# A nanobody against a Segatella HEPN domain-containing protein

The target was a HEPN domain-containing protein from Segatella, or possibly one domain of it.

Target sequence: MKNGYVETAANRLYYAAYYAVSALLISYKYEASTHNGVIQMFGKVFLRNNIIDKKYGKTFNQLFSLRLTGDYEDRHILDMETEVLPLVEPAKELIDLVSEMAKKQLKELTL

Starting nanobody, numbered sequentially along the chain: DVQLQASGGGSVQAGGSLRLSCVASQNLSSNYIMGWYRQVPGSQRERVALIFGVTINYAGSVEGRFTISRDNAKNSIYLQMNNLKPEDSAVYYCRAVRNEEYWGQGTQVTVSS

Folding the sequences together gives this model.
């Protein structure tokens, strides 16, 4: 019961970041349709070119790893206090930055 | 296949200004990361300014003094360089990247004290 809520929270946190990063990629006319594709394209376009600080790539990778552990790893039980909660604020920072960038870029395209 | 042509370099005294231009051989629009890098002999090429859609980034050493801009109708980017210092002396290169990376030939900037 407790583990189900932790894994659901981890999953929702990851997907919030995933959709925000995907929206950013789309606003710059990139296409990526898989989780690994989105992670790699985010790195290639925004991190490697110093458009976004590399710490946000680290956050995104941590959230992706958390999702894999939470969704499909029967042997590992996620701990809310040590594994999920410490990523909440970094994830919010990533989502806020990326969403604002995407919003600005989309507004420019419609003008 | 994309060709970039940089121009506008020259010699100026410290405190002076120059405007660099980079013209692309085809329309690159907001789909490319474009920018300016500079290099002195014996050093690695360093980032000066980038423009990607509405996003603009500057190296800390030039922020407030340099301004990057883009004119999509002319397939061009510009670097307005104000309050130039001797340490700004370098060959300036423009860069465009999306899937592949393209560089211009460079234009020399020399700032004398």
């Amino acid at each position: 019961m407790k583990n189900g809520y932790v894994e659901t929270a981890a999953n929702r946190l990851y997907y919030a970041a995933y959709y925000a990063v995907s929206a950013l990629l789309i606003s710059y006319k990139y296409e990526a349709s898989t989780h690994n594709g989105v992670i790699q394209m985010f790195g290639k376009v925004f991190l490697r070119n110093n458009i976004i600080d590399k710490k946000y790539g680290k956050t995104f990778n941590q959230l992706f790893s958390l999702r894999l552990t939470g969704d499909y790893e029967d042997r590992h039980i996620l701990d809310m206090e040590t594994e999920v909660l410490p990523l909440v604020e970094p994830a919010k920072e990533l989502i806020d930055l990326v969403s604002e960038m995407a919003k600005k870029q989309l507004k420019e395209l419609t003008l | 296949d994309v060709q970039l042509q940089a121009s506008g370099g020259g010699s100026v005294q410290a405190g002076g200004s120059l405007r660099l231009s980079c013209v692309a051989s085809q329309n690159l629009s907001s789909n490319y990361i474009m920018g300016w890098y500079r290099q002195v002999p014996g050093s690695q090429r360093e980032r000066v300014a980038l423009i990607f859609g509405v996003t603009i980034n500057y190296a800390g050493s030039v922020e407030g003094r340099f301004t990057i801009s883009r004119d999509n109708a002319k397939n061009s980017i510009y670097l307005q360089m104000n309050n130039l210092k001797p340490e700004d002396s370098a060959v300036y290169y423009c860069r465009a990247v999306r899937n592949e990376e393209y560089w211009g030939q460079g234009t020399q900037v020399t700032v004398s004290s």

All structures and outcomes were computed, and none was confirmed by experiment.

## CDR1 and CDR2 beside the target's helices

The first mutant changed V to A at position 54, in the binder's CDR2, and was a better predicted binder. Valine had rested against target K104 and E108, with a backbone hydrogen bond to Q105. Alanine kept these contacts and also packed against Q105, suggesting that it fitted this helix more closely. Binder N57, R95 and R98 each lost a hydrogen bond, so the contacts explained the gain only in part. This mutant became the working design.

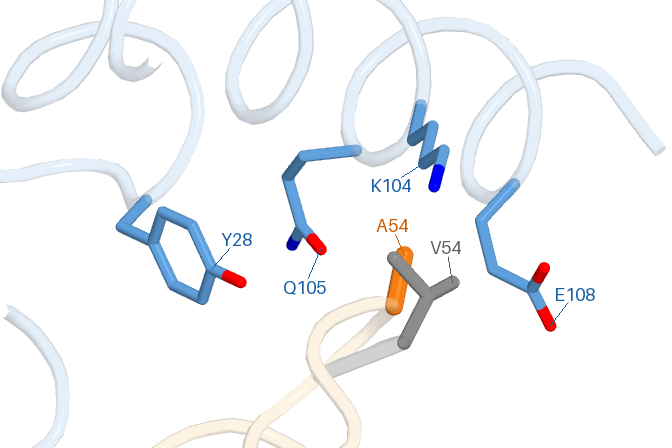
V to A at position 54, with the old side chain in gray, the new one in orange, and target Y28, K104, Q105 and E108 in blue. Throughout, dashed lines are the polar contacts of just the one model drawn; the text goes by what most predictions agree on, which may be fewer bonds.

Replacing N with I at position 31, in CDR1, left predicted binding essentially unchanged. Asparagine had only grazed target Y28, whereas isoleucine lay against both Y28 and K29. Binder S30 and N57 also gained contacts, but A54 lost its packing with target E108 and T55 with target M101, perhaps offsetting the gains. The replacement was not kept.

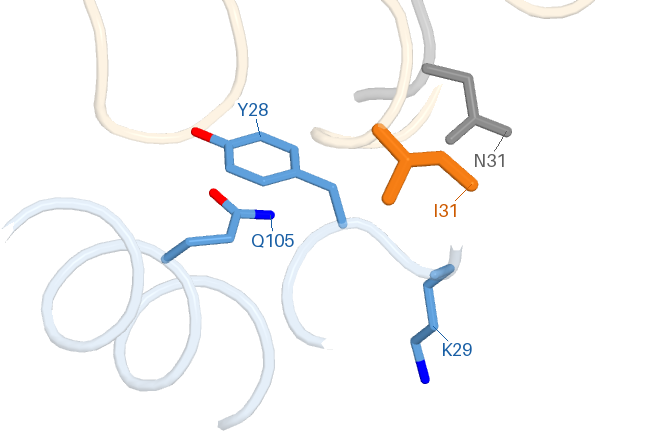
N to I at position 31, with target Y28, K29 and Q105.

A double mutant, N to M at position 31 and A to Q at position 54, was a far poorer predicted binder. It could not be placed reliably on the target, so there were no new contacts to interpret. Position 54 had been the more closely engaged of the two, but neither replacement could be blamed individually. Both were dropped.

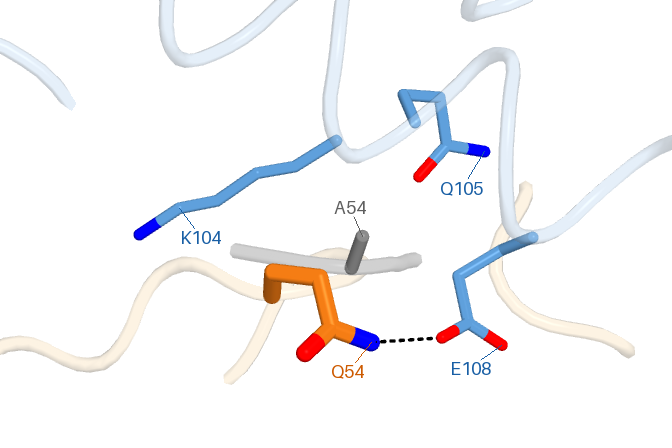
A to Q at position 54, with target K104, Q105 and E108.

## CDR2 around target Y28 and I51

The replacement of L by F at position 50 was predicted to be harmless, without a benefit that would carry it forward. Both side chains packed against target I51, which apparently accepted either an aliphatic or an aromatic partner. Binder R47 gained a hydrogen bond to the backbone of target N49, while binder N57 lost its bond to that of I51.

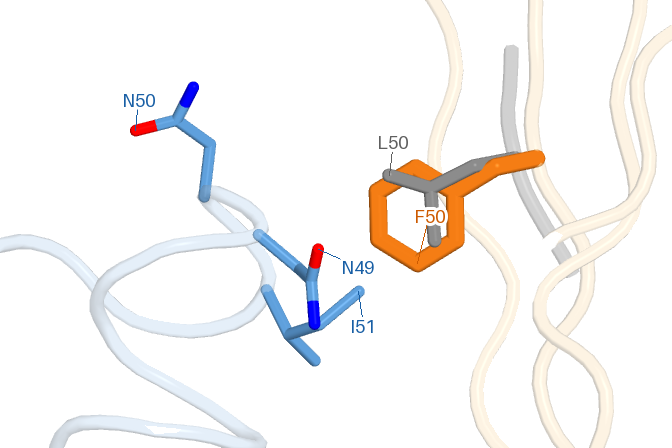
L to F at position 50, with target N49, N50 and I51.

Changing F to P at position 52 was predicted to weaken binding greatly. Phenylalanine had sat among target Y28, V45, F46 and I51 and made a backbone hydrogen bond to Y28. The mutant had no dependable bound orientation and was discarded. Proline lacks both the aromatic ring and a backbone NH, so it may have disrupted packing and loop geometry together.

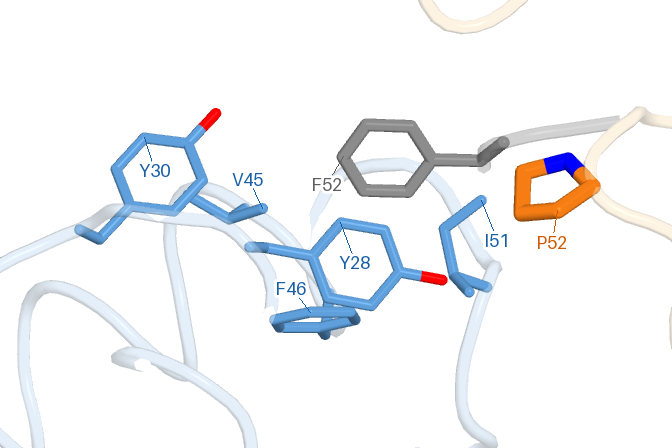
F to P at position 52, overlaid on the working design's pose, with target Y28, V45, F46 and I51.

With A to H at position 54, predicted binding was reduced. Histidine packed against target K104 and E108 and hydrogen-bonded to E108, but gave up alanine's contacts with Q105. Binder T55 and N57 also lost their hydrogen bonds, although S30, N31 and R98 gained others. The new bonds apparently did not make up for a disturbed CDR2, and alanine stayed.

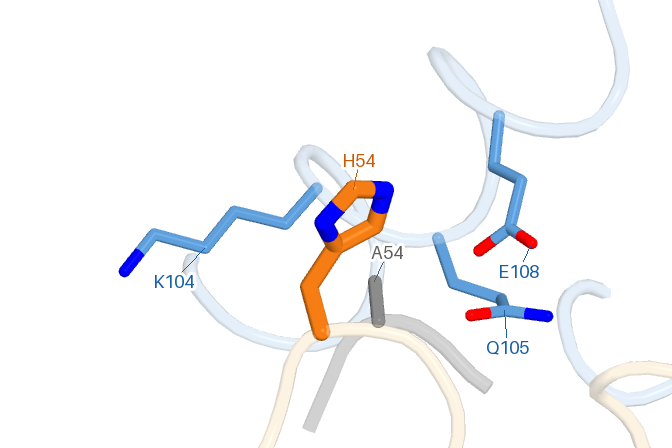
A to H at position 54, with target K104, Q105 and E108.

The mutant combining G to Q at position 53 with A to N at position 54 was far inferior by the score and was rejected. Glycine had lightly brushed target Y28 and Q105, next to alanine's contacts with the helix. No trustworthy complex emerged, and the effects of the two replacements could not be separated.

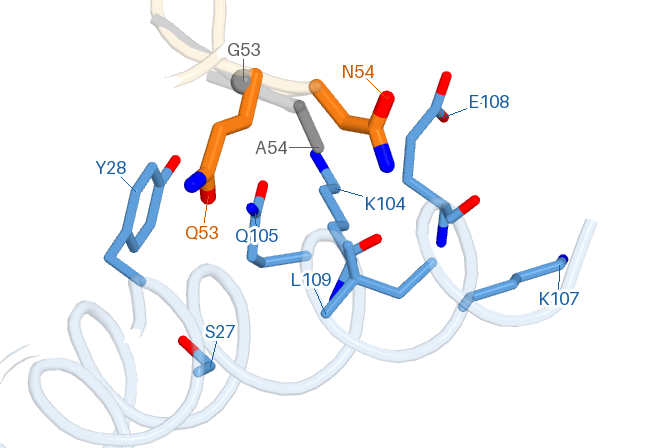
G to Q at position 53 and A to N at position 54, overlaid on the working design's pose, with target Y28, K104, Q105 and E108.

A single replacement, G to P at position 53, was predicted to be very harmful. The binder's placement again became uncertain, and glycine was retained. Because glycine made so little contact, its value probably lay in allowing a backbone conformation that rigid proline could not adopt.

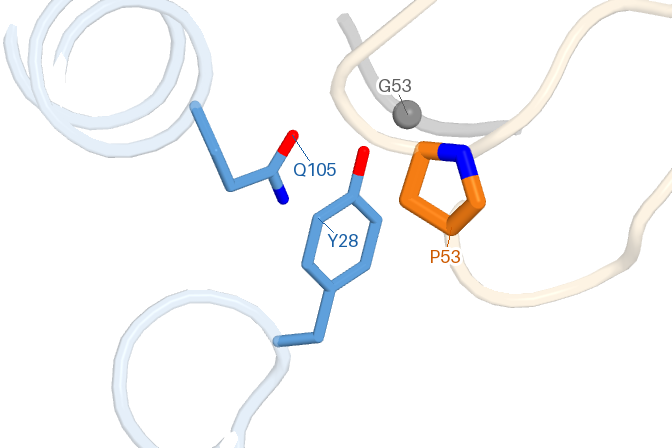
G to P at position 53, overlaid on the working design's pose, with target Y28 and Q105.

Predicted binding was about the same after N to A at position 57. Asparagine had hydrogen-bonded to the backbone of target I51, whereas alanine made no persistent contact. That bond therefore seemed dispensable, as polar contacts can be when water competes for the same groups. The working design kept N57.

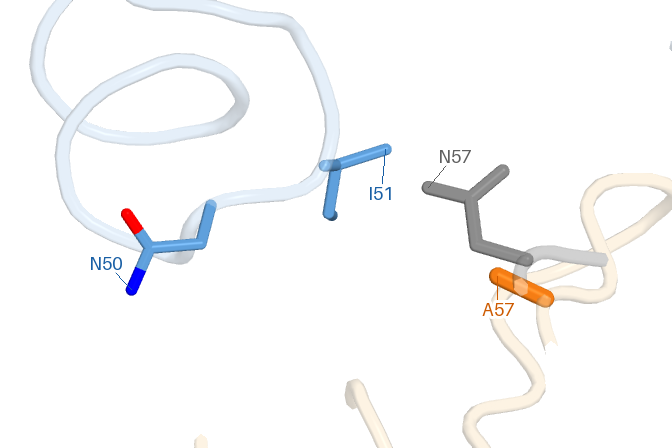
N to A at position 57, with target N50 and I51.

## CDR1 and CDR3

Together, N to I at position 31 and V to E at position 97, in CDR3, were predicted to strengthen binding. Isoleucine again packed against target Y28 and K29, while glutamate, like valine, only skimmed target N49. Hydrogen bonds formed from binder R47 to the backbone of target N49, and from binder R98 to the backbones of target Y28 and K29, although A54 and T55 lost some packing. Since I31 alone had been neutral, the gain appeared to need E97, perhaps acting indirectly or jointly with I31. Both replacements entered the working design.

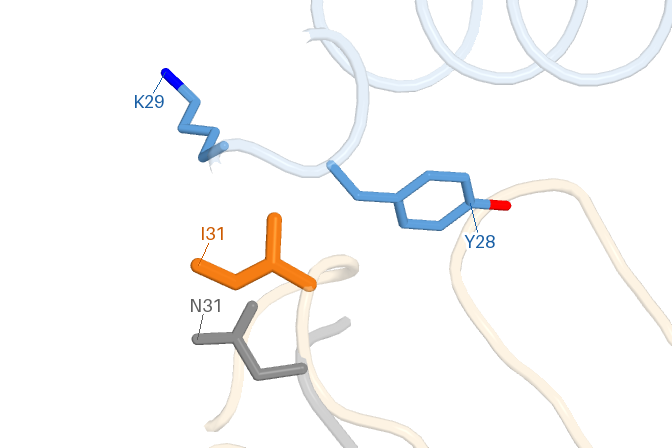
N to I at position 31, with target Y28 and K29.

The mutant with S to D at position 30 was comparable by the score and was not adopted. Serine's hydrogen bond to target Q105 disappeared, and aspartate found no lasting partner. Meanwhile, binder A54 regained contact with target E108, and E97 bonded to target N49. Either these changes compensated, or the serine bond had mattered little.

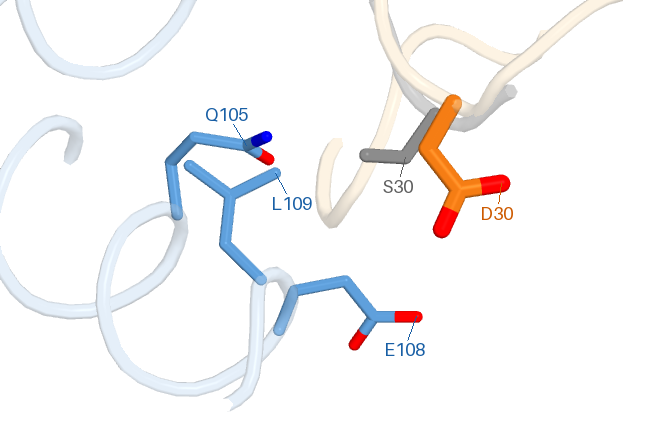
S to D at position 30, with target Q105, E108 and L109.

Pairing I to V at position 31 with I to M at position 33 made no appreciable difference to predicted binding. Valine still lay against target Y28 and K29, and methionine preserved the packing with target N49 and I51. Binder S30 added a contact with target E108. These exchanges among hydrophobic residues seemed to leave the fit much as it was, and neither was retained.

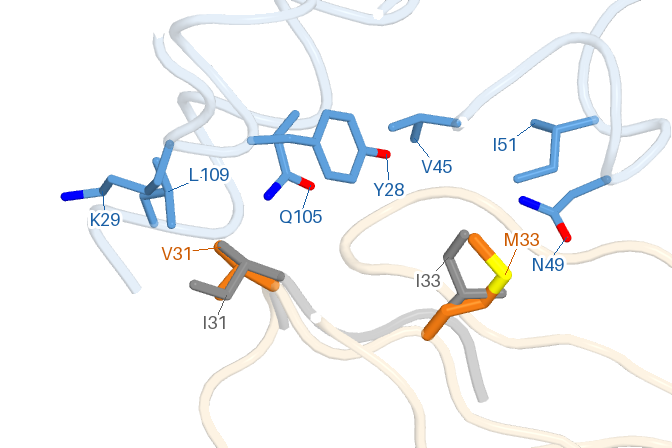
I to V at position 31 and I to M at position 33, with target Y28, K29, V45, N49 and I51.

## CDR2 and its flanking loops

Changing T to V at position 55, in CDR2, gave a better predicted binder. Threonine had hydrogen-bonded to target Y28. Valine, which has a methyl in place of the hydroxyl, packed against target I51 instead. Binder I33 lost its contacts with target N49 and I51, so the net gain suggested that a nonpolar side chain suited this hydrophobic patch. V55 joined the working design.

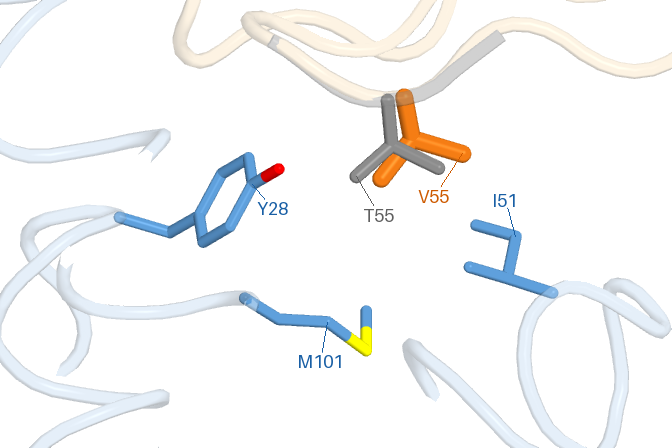
T to V at position 55, with target Y28, I51 and M101.

In CDR3, N to D at position 99 was predicted to be harmless. Neither residue touched the target consistently, which probably explained why the added negative charge had so little effect. The working design stayed as it was.

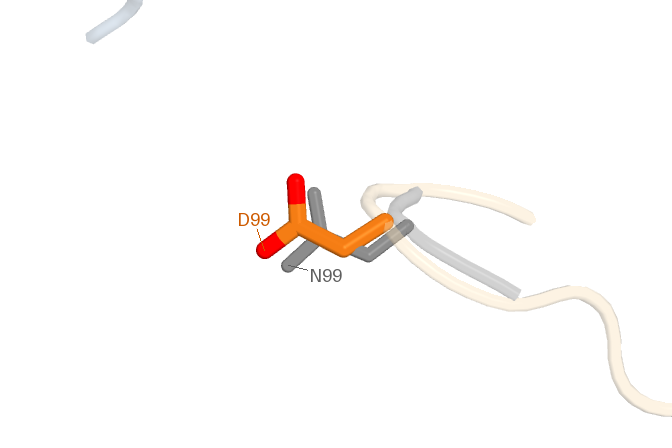
N to D at position 99, with no target residue near enough to be drawn.

Predicted binding was sharply reduced by G to L at position 53. Glycine had made only glancing contact with target Y28, Q105 and E108, and the leucine mutant yielded no reliable complex. As with proline, and the double mutant containing glutamine, the result suggested that the loop needed glycine's small size or conformational freedom. G53 remained.

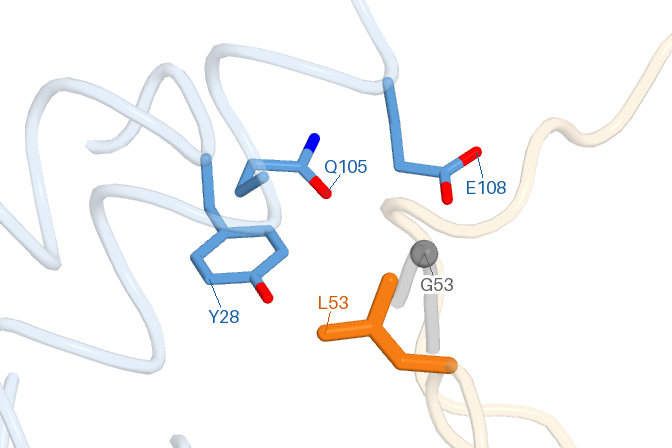
G to L at position 53, with target Y28, Q105 and E108.

The mutant carrying F to I at position 52 was a much poorer predicted binder and was set aside. Isoleucine kept the backbone hydrogen bond to target Y28 and the packing with Y28 and I51, but no longer reached V45 or F46. Other contacts rearranged: binder L50 left target I51, A54 left target K104, R47 lost its hydrogen bond, and R95 came close to the similarly charged target R48. Hydrophobicity alone was evidently insufficient, and the patch seemed to need the reach of the aromatic ring.

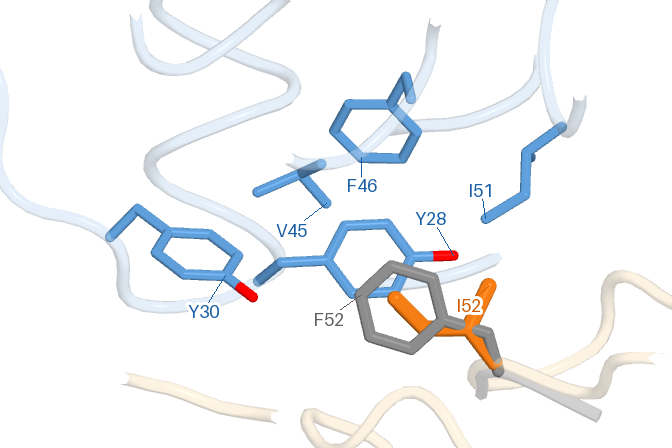
F to I at position 52, with target Y28, Y30, V45, F46 and I51.

After E to Q at position 97, predicted binding was effectively unchanged. Both side chains lay at the limit of contact with target N49, against which binder I33 resumed packing. The negative charge thus seemed unnecessary for the earlier gain, which direct contacts at this position did not explain. E97 was kept.

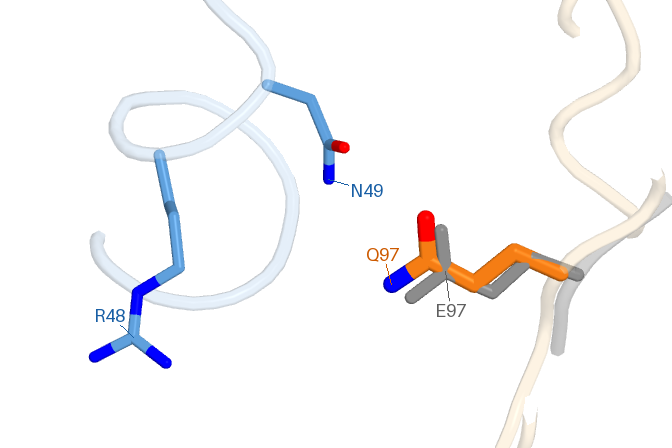
E to Q at position 97, with target R48 and N49.

A reversion, I to N at position 31, was about equal to the working design by the score. Asparagine maintained the contact with target K29 but lost the packing with Y28. This agreed with the neutral result of the forward replacement and implied that the extra packing contributed little. Isoleucine stayed in place.

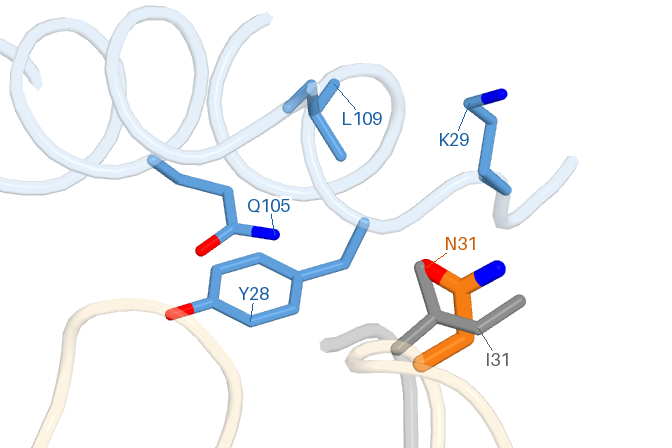
I to N at position 31, with target Y28, K29, Q105 and L109.

The combination of S to T at position 30 and A to Y at position 54 was predicted to be harmless but was not carried forward. Threonine reproduced serine's hydrogen bond to target Q105 and its packing with E108. Tyrosine kept the contact with target K104 and the backbone hydrogen bond to Q105, and added packing against M101 and Q105. A large residue could therefore be accommodated at position 54, at least alongside T30, so size alone did not explain the preferences there.

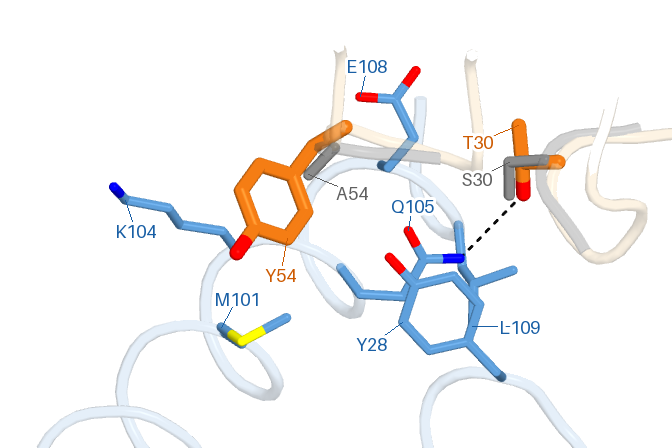
S to T at position 30 and A to Y at position 54, with target M101, K104, Q105 and E108.

## The interface as a whole

The best design carried N to I at position 31, V to A at position 54, T to V at position 55 and V to E at position 97. It was a far better predicted binder than the starting nanobody, and its interface was modelled with confidence.

Final sequence: DVQLQASGGGSVQAGGSLRLSCVASQNLSSIYIMGWYRQVPGSQRERVALIFGAVINYAGSVEGRFTISRDNAKNSIYLQMNNLKPEDSAVYYCRAERNEEYWGQGTQVTVSS

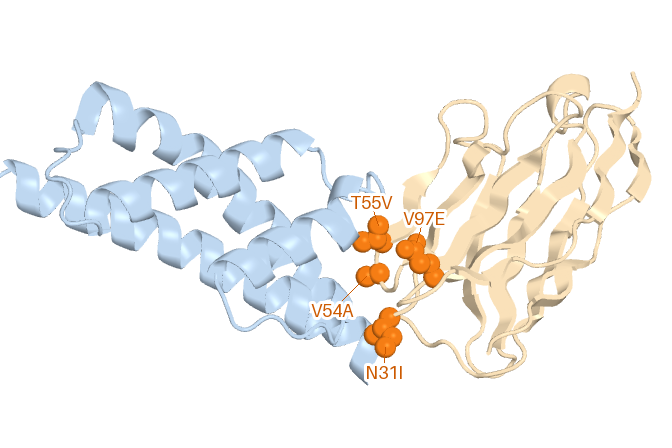
The final complex, with the target in pale blue, the binder in pale orange, and side chains that differ from the start as orange spheres.

The predictions favored an interface built around CDR2. At its center, aromatic F52 covered target Y28, V45, F46 and I51, with glycine beside it at position 53. Target I51 was well served by nonpolar partners: leucine or phenylalanine at position 50, and valine in preference to threonine at position 55. At position 54, alanine was favored over valine and histidine. The tolerated tyrosine shared alanine's backbone hydrogen bond to target Q105, which histidine lost.

Around this center, binder R47 and R98 hydrogen-bonded to the target backbone, although neither was tested by replacement. Positions 30, 31, 33, 57 and 99 tolerated change, and position 97 did about equally well with glutamate or glutamine. The changes to avoid, according to the predictions, were removing the ring at position 52, replacing glycine at position 53, and disturbing the seating of CDR2, even in exchange for new hydrogen bonds.